# Shaping an antibody against the ribonuclease VapC

An arginine in a loop of the bacterial ribonuclease VapC meets both chains of this antibody Fv: a heavy-chain threonine rests against it, and a light-chain glutamate pairs with its charge. All structures and binding effects here are computed, not measured, and may be mistaken.

Target sequence: MDAFDADVLIYAAVPGHPLGSPVRALLAASEPGVPAGIGSTLLLPELLIKPVRTENVGEVQQLTALVARLDLLPCDAATARLAVALGARYALRAADAVHLATAVHARAERFVTNNRKDFPETIGEIAITYPDRLSPPS

Starting design: VH: EVQLVQSGAEVKKPGASVKVSCKASGYTLTSHAIHWVRQAPGQGLEWIGGIRPVAGQPFYRRKFQGRVTMTADTSTSTVYMELSSLRSEDTAVYYCARYGTYRDKRSYWGQGTLVTVSS VL: DVQVTQSPSSLSASVGDRVTITCRSSESIDFLTPDIFFSWYLHKPGKAPQLLIYEASKRASGVPDRFSGSGSGTDFTLTISSLQPEDFATYYCQQEYFNSPTFGQGTKVEIK

Predicted starting complex, target first:
């Protein structure tokens, strides 16, 4: 099960983006009746506030279609406590900590992100995977 | 139905290596990590390590680092655990397991593989 | 690595008894998330281990409600409210912190 950061979903919504193509492939490859992956419900405001405010109907539709492939999990009290522990350990901002904690709490196999600075592969709680590593598939 | 089926019993001499297989069926191998746990005679359960087949990424208990190698073959839906430099205290039943997730709270375990190390 | 100490090592009880097993974690990973990575397993000879409790207090699918778990800081408890003949087994706690999952030593529950 893959968990997704907001940045890779933005790439996936941009036609022709070289880092978007492998992410779109993951979202399309899911088994019937199984979500293509997971994410935090925080993805919705992070992805959609700007295109809704600027009335970019096309971008809203694209991002909504991508996110609809995901099972979005709430930041409940347990996930929030885990986000504090992970954020303190890895010096993460609150939003990044919530995304990572959601993935770890759900026991996702990979956290797919392009934020190498804040999510180095030395994070041990989950496999950190960058989009350029998805092509060759594993 | 999710199943994990392991290779058969092995008898080895000290200093040899053993490679135990765990074949997964009823789900896509890359969707979950596989863990390895052993139980020596008269002892409790001991976690050895695991692998995330989607990334080919193993993770080992420190005690076993340098002696254990875990691999995945997604084309055959099979994971392997190889333990080298065997000692008599490595005599145990070895299990592969898939832990529960937010979608499926059950754990699934192989039937166990007895590895006997005797001089 | 986190150390997990389980007690007692064995006990004898009768059908209908209330049974309590405890585990203590040695480390600070329980600081804010003591319950998230803590599980209880049942293991019978010749069979694979079976998950009973996850996240310290949540029953796995199909586990009877006589099994309950709780945790406070570094201390975690499994309770069987009314022991049944099929509950004769060895019970293990596990700290599931994914880089170094650690089992307790086990508690063998024998029926008198």
């Amino acid at each position: 099960m893959d968990a997704f950061d907001a940045d890779v979903l933005i790439y996936a919504a941009v036609p022709g983006h070289p880092l978007g193509s492998p992410v779109r492939a993951l979202l399309a490859a899911s088994e019937p009746g199984v979500p293509a992956g997971i994410g935090s419900t925080l993805l919705l405001p992070e992805l959609l506030i700007k295109p809704v405010r600027t009335e970019n109907v096309g971008e809203v539709q694209q991002l909504t279609a991508l996110v609809a492939r995901l099972d979005l999990l709430p930041c409940d009290a347990a996930t929030a406590r885990l986000a504090v522990a992970l954020g303190a350990r890895y010096a993460l901002r609150a939003a990044d900590a919530v995304h990572l904690a959601t993935a770890v709490h759900a026991r996702a196999e990979r956290f797919v992100t392009n934020n190498r600075k804040d999510f180095p592969e030395t994070i041990g709680e989950i496999a950190i995977t960058y989009p350029d590593r998805l092509s060759p598939p594993s | 139905e999710v199943q994990l089926v392991q290779s058969g019993a092995e008898v080895k001499k000290p200093g040899a290596s053993v490679k135990v297989s765990c074949k997964a069926s009823g789900y896509t191998l890359t969707s979950h990590a596989i863990h390895w746990v052993r139980q020596a005679p008269g002892q409790g359960l001991e976690w050895i390590g695991g692998i995330r087949p989607v990334a080919g990424q193993p993770f080992y208990r420190r005690k076993f680092q340098g002696r254990v190698t875990m691999t995945a073959d997604t084309s055959t839906s099979t994971v392997y655990m190889e333990l080298s430099s065997l000692r008599s205290e490595d005599t145990a039943v070895y299990y592969c397991a898939r832990y529960g997730t937010y979608r499926d709270k059950r754990s699934y375990w192989g039937q166990g593989t007895l590895v006997t190390v005797s001089s | 690595d986190v150390q997990v100490t389980q007690s007692p090592s064995s006990l004898s009880a009768s059908v209908g008894d209330r049974v309590t097993i405890t585990c203590r974690s040695s480390e600070s990973i329980d600081f804010l998330t003591p319950d998230i990575f803590f599980s209880w397993y049942l293991h019978k000879p010749g069979k694979a281990p079976q998950l009973l409790i996850y996240e310290a207090s949540k029953r796995a699918s199909g586990v009877p409600d006589r099994f309950s778990g709780s945790g406070s800081g570094t201390d975690f408890t499994l309770t069987i409210s009314s022991l049944q003949p099929e509950d004769f087994a060895t019970y293990y706690c596990q700290q599931e912190y994914f880089n170094s999952p650690t089992f307790g030593q086990g508690t063998k529950v024998e029926i008198k």

Numbering runs sequentially along each chain, without an antibody numbering scheme; the arginine is target Arg107. Each trial mutates the running best and is compared with it.

## The heavy-chain loops

Is the interaction with VapC likely to be reinforced by heavy-chain T28N? No, it is likely left about as it is, and the starting design stays. In CDR-H1, Thr28 hydrogen-bonds to target Glu31, whereas asparagine finds no lasting partner. That bond appears to contribute little.

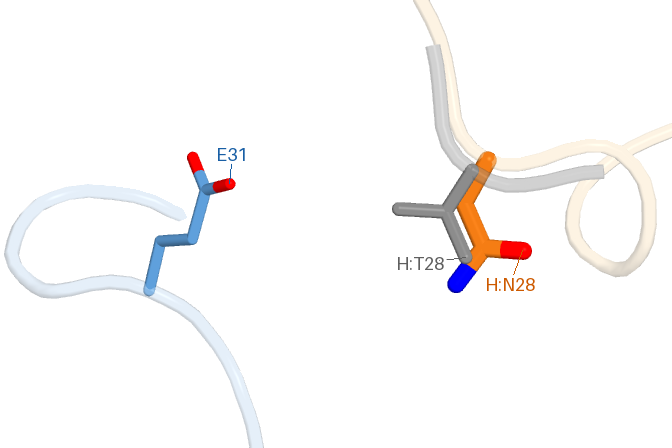
Heavy-chain T28N is shown with target Glu31, with the old side chain gray, the new one orange and the target blue. In every panel, a dashed line is a polar contact in that particular model; a bond that most other predictions lack is treated as absent in the text.

In the model, does heavy-chain A55Y tighten or loosen the complex? It loosens the modelled complex greatly. Ala55 in CDR-H2 only grazes target Arg110. The tyrosine variant cannot be placed reliably, so contacts offer no explanation, though the ring may simply be too large.

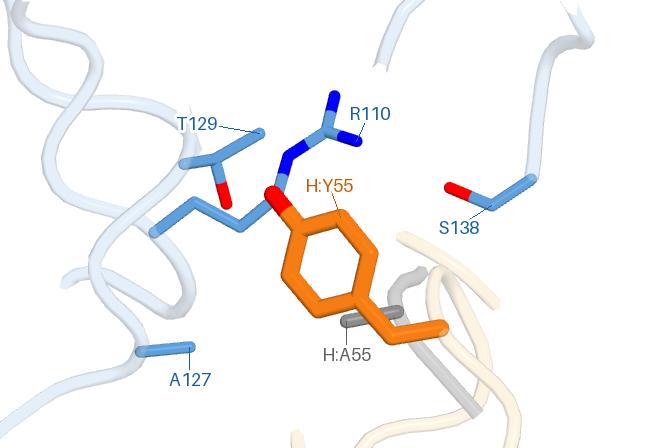
Heavy-chain A55Y is laid onto the earlier pose beside target Arg110, Ala127, Thr129 and Ser138.

Should we worry that heavy-chain R52F + Y99M might wreck binding? Yes, binding is predicted to worsen sharply. Arg52 in CDR-H2 lies against target Ile126, and Tyr99 in CDR-H3 brushes target Arg107. With both replaced by nonpolar side chains, no dependable pose emerges, and neither mutation can be blamed alone.

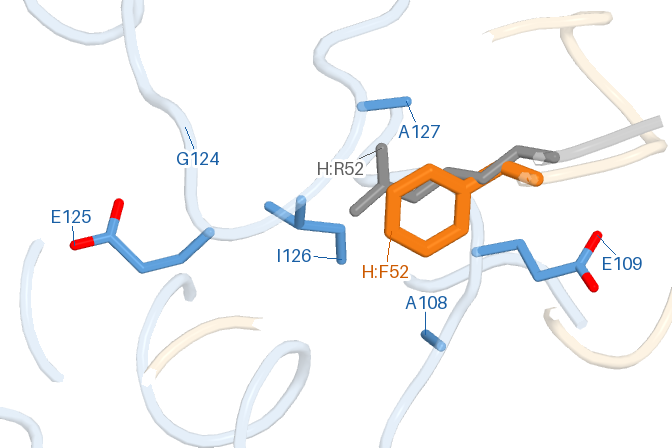
Heavy-chain R52F is shown with target residues including Glu109, Glu125 and Ile126.

What does heavy-chain V54T do to predicted affinity? It lowers it. Val54 in CDR-H2 packs against target Glu109 and Arg110. The similarly shaped threonine keeps the Arg110 contact and hydrogen-bonds to Glu109, as does the backbone of heavy-chain His32. The new bonds may not repay the cost of stripping water from polar groups.

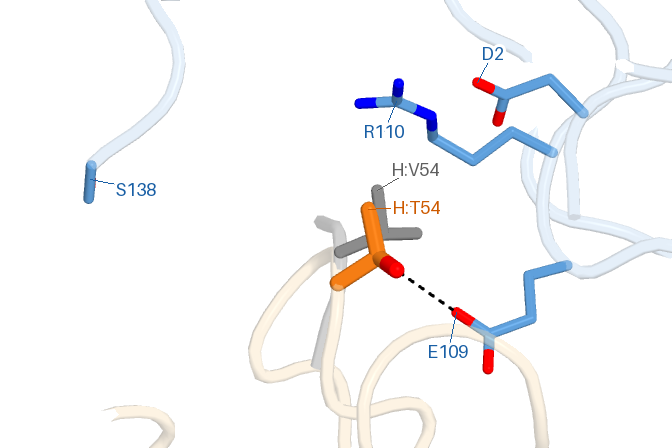
Heavy-chain V54T appears beside target Asp2, Glu109, Arg110 and Ser138.

Is heavy-chain R103H likely to reinforce the interaction? No, it likely undermines it. Arg103 in CDR-H3 rests on target Pro35, while histidine instead meets target Met1 and hydrogen-bonds to Asp71. Neighbouring heavy-chain Tyr102 loses its own bond to Asp71 and its packing against target Ile38, suggesting that histidine gains contacts at the tyrosine's expense.

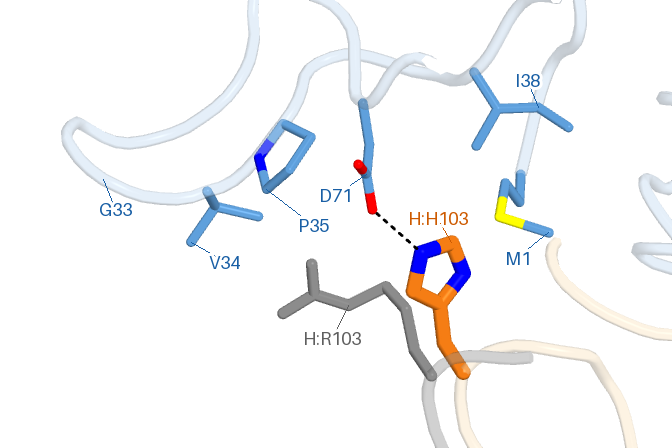
Heavy-chain R103H is shown with target residues including Met1, Pro35, Ile38 and Asp71.

Does heavy-chain G100I tighten or loosen the modelled complex? It tightens it, and this variant becomes the running best. Gly100 in CDR-H3 scarcely reaches target Arg107, but isoleucine packs against it. Heavy-chain Tyr102 also gains a backbone-to-backbone hydrogen bond with target Ala106, and light-chain Phe98 meets target Arg89. Replacing flexible glycine may both fill space and steady the loop.

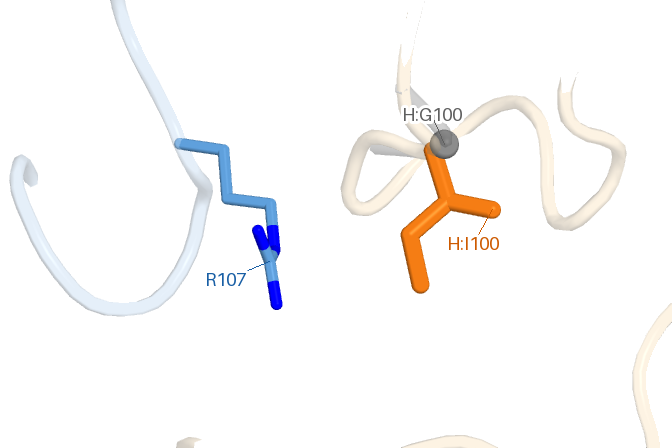
Heavy-chain G100I appears beside target Arg107.

Is there reason to fear for binding with heavy-chain S31N + light-chain P101W? No, the pair is predicted to enhance it, and both mutations are carried forward. In CDR-H1, Asn31 keeps serine's backbone bond with target Met1 and adds a side-chain hydrogen bond to that residue's backbone. Light-chain position 101, in CDR-L3, has no stable target contact before or after.

Elsewhere in the heavy chain, Arg52 gains a salt bridge with target Glu109 and Tyr99 settles against target Arg107, while Arg103 loses a salt bridge with target Asp71. Asparagine offers the visible explanation, but tryptophan could act indirectly, so the credit belongs to the pair.

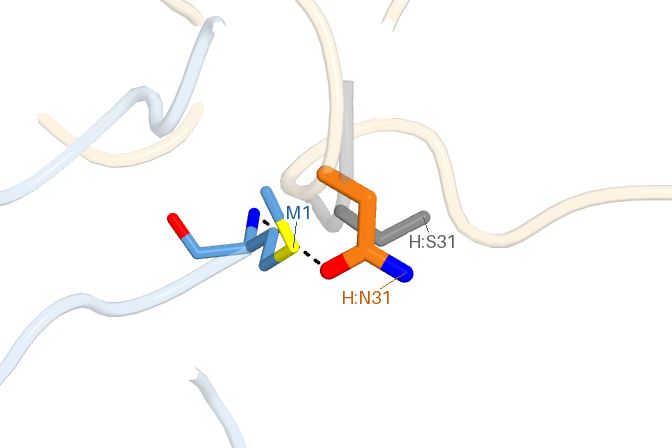
Heavy-chain S31N is shown with target Met1.

## The light-chain loops and their neighbours

What does light-chain F37V do to predicted affinity? It lowers it greatly. Phe37 in CDR-L1 spans target Leu82 and Arg107, while valine holds neither. Light-chain Ile36 trades target Ala78 for Leu82, and heavy-chain Thr101 loses target Arg107. The ring's reach seems necessary to cover both helix and loop.

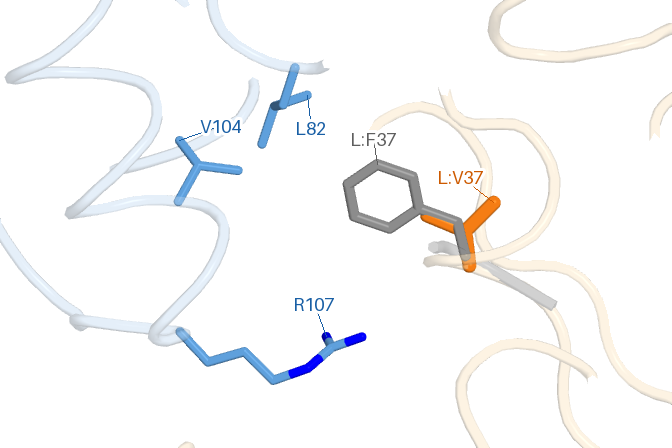
Light-chain F37V appears with target Leu82, Val104 and Arg107.

Is the interaction likely to be reinforced by light-chain E96W? No, it is likely undermined severely. Glu96 in CDR-L3 forms a salt bridge with target Arg107. Tryptophan lies against the arginine but cannot balance its charge, which probably explains much of the loss. Its bulk may also disturb CDR-H3, where Tyr102 loses its backbone bond with target Ala106.

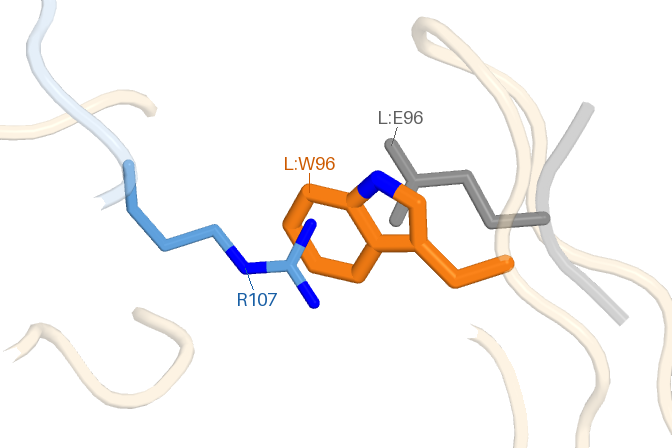
Light-chain E96W is shown beside target Arg107.

In the model, does heavy-chain T101V + light-chain F37Y tighten or loosen the complex? It loosens the modelled complex greatly. Both original residues touch target Arg107, and Phe37 also touches target Leu82. One mutation removes a hydroxyl and the other adds one, but without a trustworthy pose, contacts cannot show what is poorly tolerated.

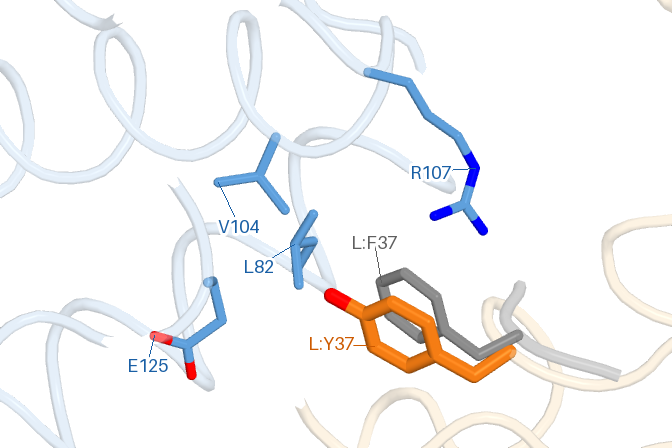
Light-chain F37Y appears with target Leu82, Val104, Arg107 and Glu125.

Should light-chain D35F make us worry about binding? Yes, binding is predicted to worsen. Asp35 in CDR-L1 forms a salt bridge with Arg81 on a target helix, whereas phenylalanine merely skims target Ala78 and Arg81. Light-chain Leu32 gains packing against that arginine, apparently too little to replace the charge pair.

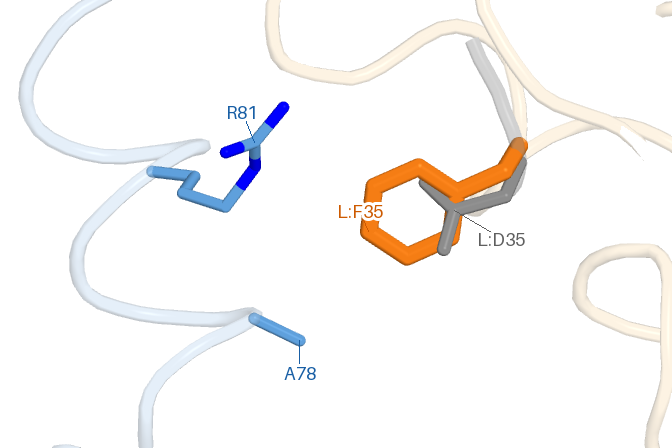
Light-chain D35F is shown with target Ala78 and Arg81.

## Around the middle of CDR-H3

What does heavy-chain Y102F do to predicted affinity? It lowers it sharply. Tyr102 nestles among target Met1, Ile38, Asp71, Leu73 and Ala106, with its hydroxyl bonded to Asp71. Phenylalanine lacks that hydroxyl and touches only target Leu73 and Pro74, and the antibody's pose shifts. The hydrogen bond seems to fix the ring in its largely hydrophobic pocket.

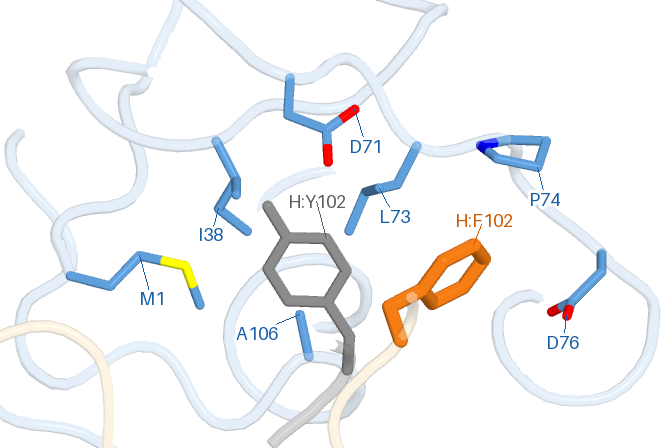
Heavy-chain Y102F appears with target residues including Ile38, Asp71, Leu73 and Pro74.

Is heavy-chain T101W + light-chain I36Y likely to reinforce the interaction? No, it likely undermines it badly. Thr101 rests against target Arg107, and Ile36 in CDR-L1 against target Ala78. Large rings could crowd either site, but the variant's placement is too uncertain to tell.

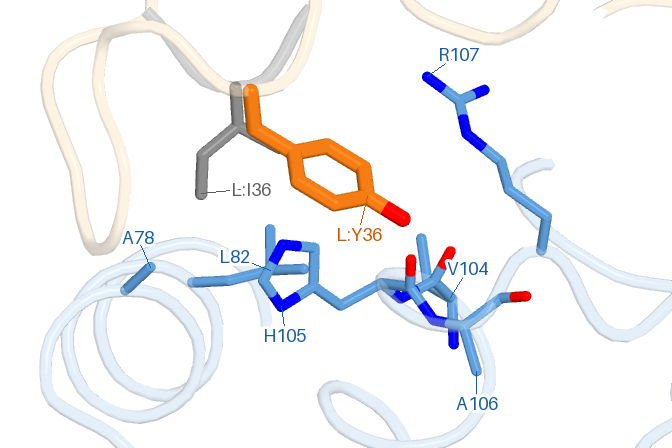
Light-chain I36Y is laid onto the earlier pose near target residues including Ala78, Leu82 and His105.

Does heavy-chain Y102W tighten or loosen the computed complex? It loosens it, though less than phenylalanine does. Tryptophan keeps most of tyrosine's packing and still hydrogen-bonds to target Asp71, but loses the backbone bond with target Ala106. Together, the two substitutions suggest that this pocket prefers a ring with a hydrogen-bond donor, and that tyrosine's shape fits better.

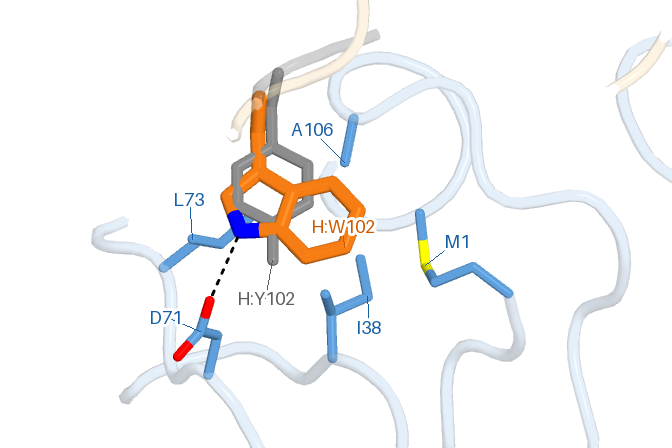
Heavy-chain Y102W is shown with target Met1, Ile38, Asp71, Leu73 and Ala106.

## The edge near target Glu109 and Ala127

Should we worry that heavy-chain H32R + light-chain N99Y might spoil binding? Yes, binding is predicted to become far worse. His32 in CDR-H1 lightly touches target Glu109; arginine packs there but also brings positive charge close to target Arg107. In CDR-L3, tyrosine exchanges Asn99's hydrogen bond to the target Gly124 backbone for packing against Gly124 and Glu125.

Heavy-chain Asn31 also loses its backbone-to-backbone bond with target Met1, and heavy-chain Arg52 its salt bridge with target Glu109. Repulsion and lost polar bonds are both plausible causes, and this trial cannot separate them.

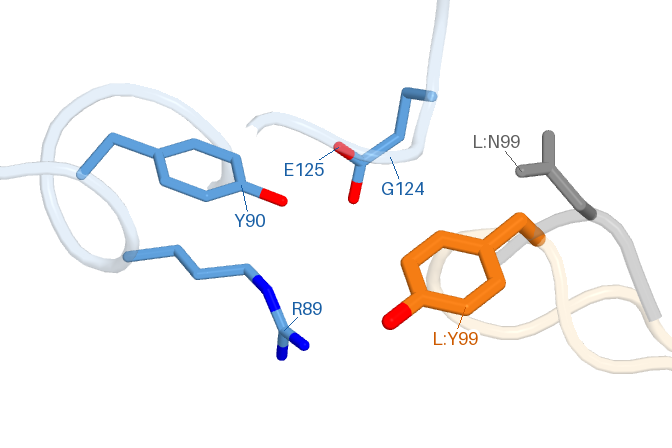
Light-chain N99Y appears with target Arg89, Tyr90, Gly124 and Glu125.

What does heavy-chain A55V do to predicted affinity? It raises it, and the mutation joins the running best. Ala55 in CDR-H2 now just grazes target Ala127, and valine closes the gap to pack against it. Given tyrosine's poor showing in the starting design, this site appears to have room for only a modest hydrophobic addition.

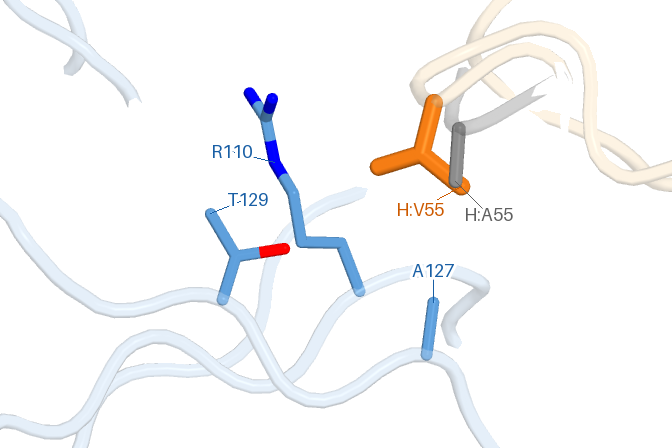
Heavy-chain A55V is shown with target Arg110, Ala127 and Thr129.

## The whole interface

The overall best design carries heavy-chain S31N + A55V + G100I and light-chain P101W. It is predicted to bind far better than the starting design, and its interface is modelled with confidence.

Final design: VH: EVQLVQSGAEVKKPGASVKVSCKASGYTLTNHAIHWVRQAPGQGLEWIGGIRPVVGQPFYRRKFQGRVTMTADTSTSTVYMELSSLRSEDTAVYYCARYITYRDKRSYWGQGTLVTVSS VL: DVQVTQSPSSLSASVGDRVTITCRSSESIDFLTPDIFFSWYLHKPGKAPQLLIYEASKRASGVPDRFSGSGSGTDFTLTISSLQPEDFATYYCQQEYFNSWTFGQGTKVEIK

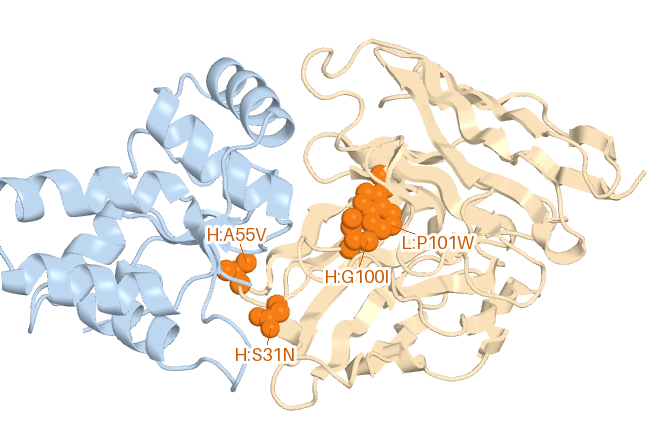
The final complex shows VapC in pale blue and the antibody in pale orange, with side chains that differ from the start as orange spheres.

What does VapC want from a binder? The predictions favor tyrosine at heavy-chain 102, with its ring among hydrophobic residues, its hydroxyl on target Asp71 and its backbone paired with target Ala106. They favor acidic partners for the target's arginines, light-chain Glu96 for Arg107 and light-chain Asp35 for Arg81, along with light-chain Phe37 spanning target Leu82 and Arg107.

Around these anchors, they favor branched hydrophobic side chains at heavy-chain 54, 55 and 100, arginine over histidine at heavy-chain 103, and heavy-chain Asn31 together with light-chain Trp101. They argue against trading salt bridges for aromatic packing, shrinking light-chain Phe37, putting a large ring at heavy-chain 55, or removing the hydroxyl of heavy-chain Tyr102.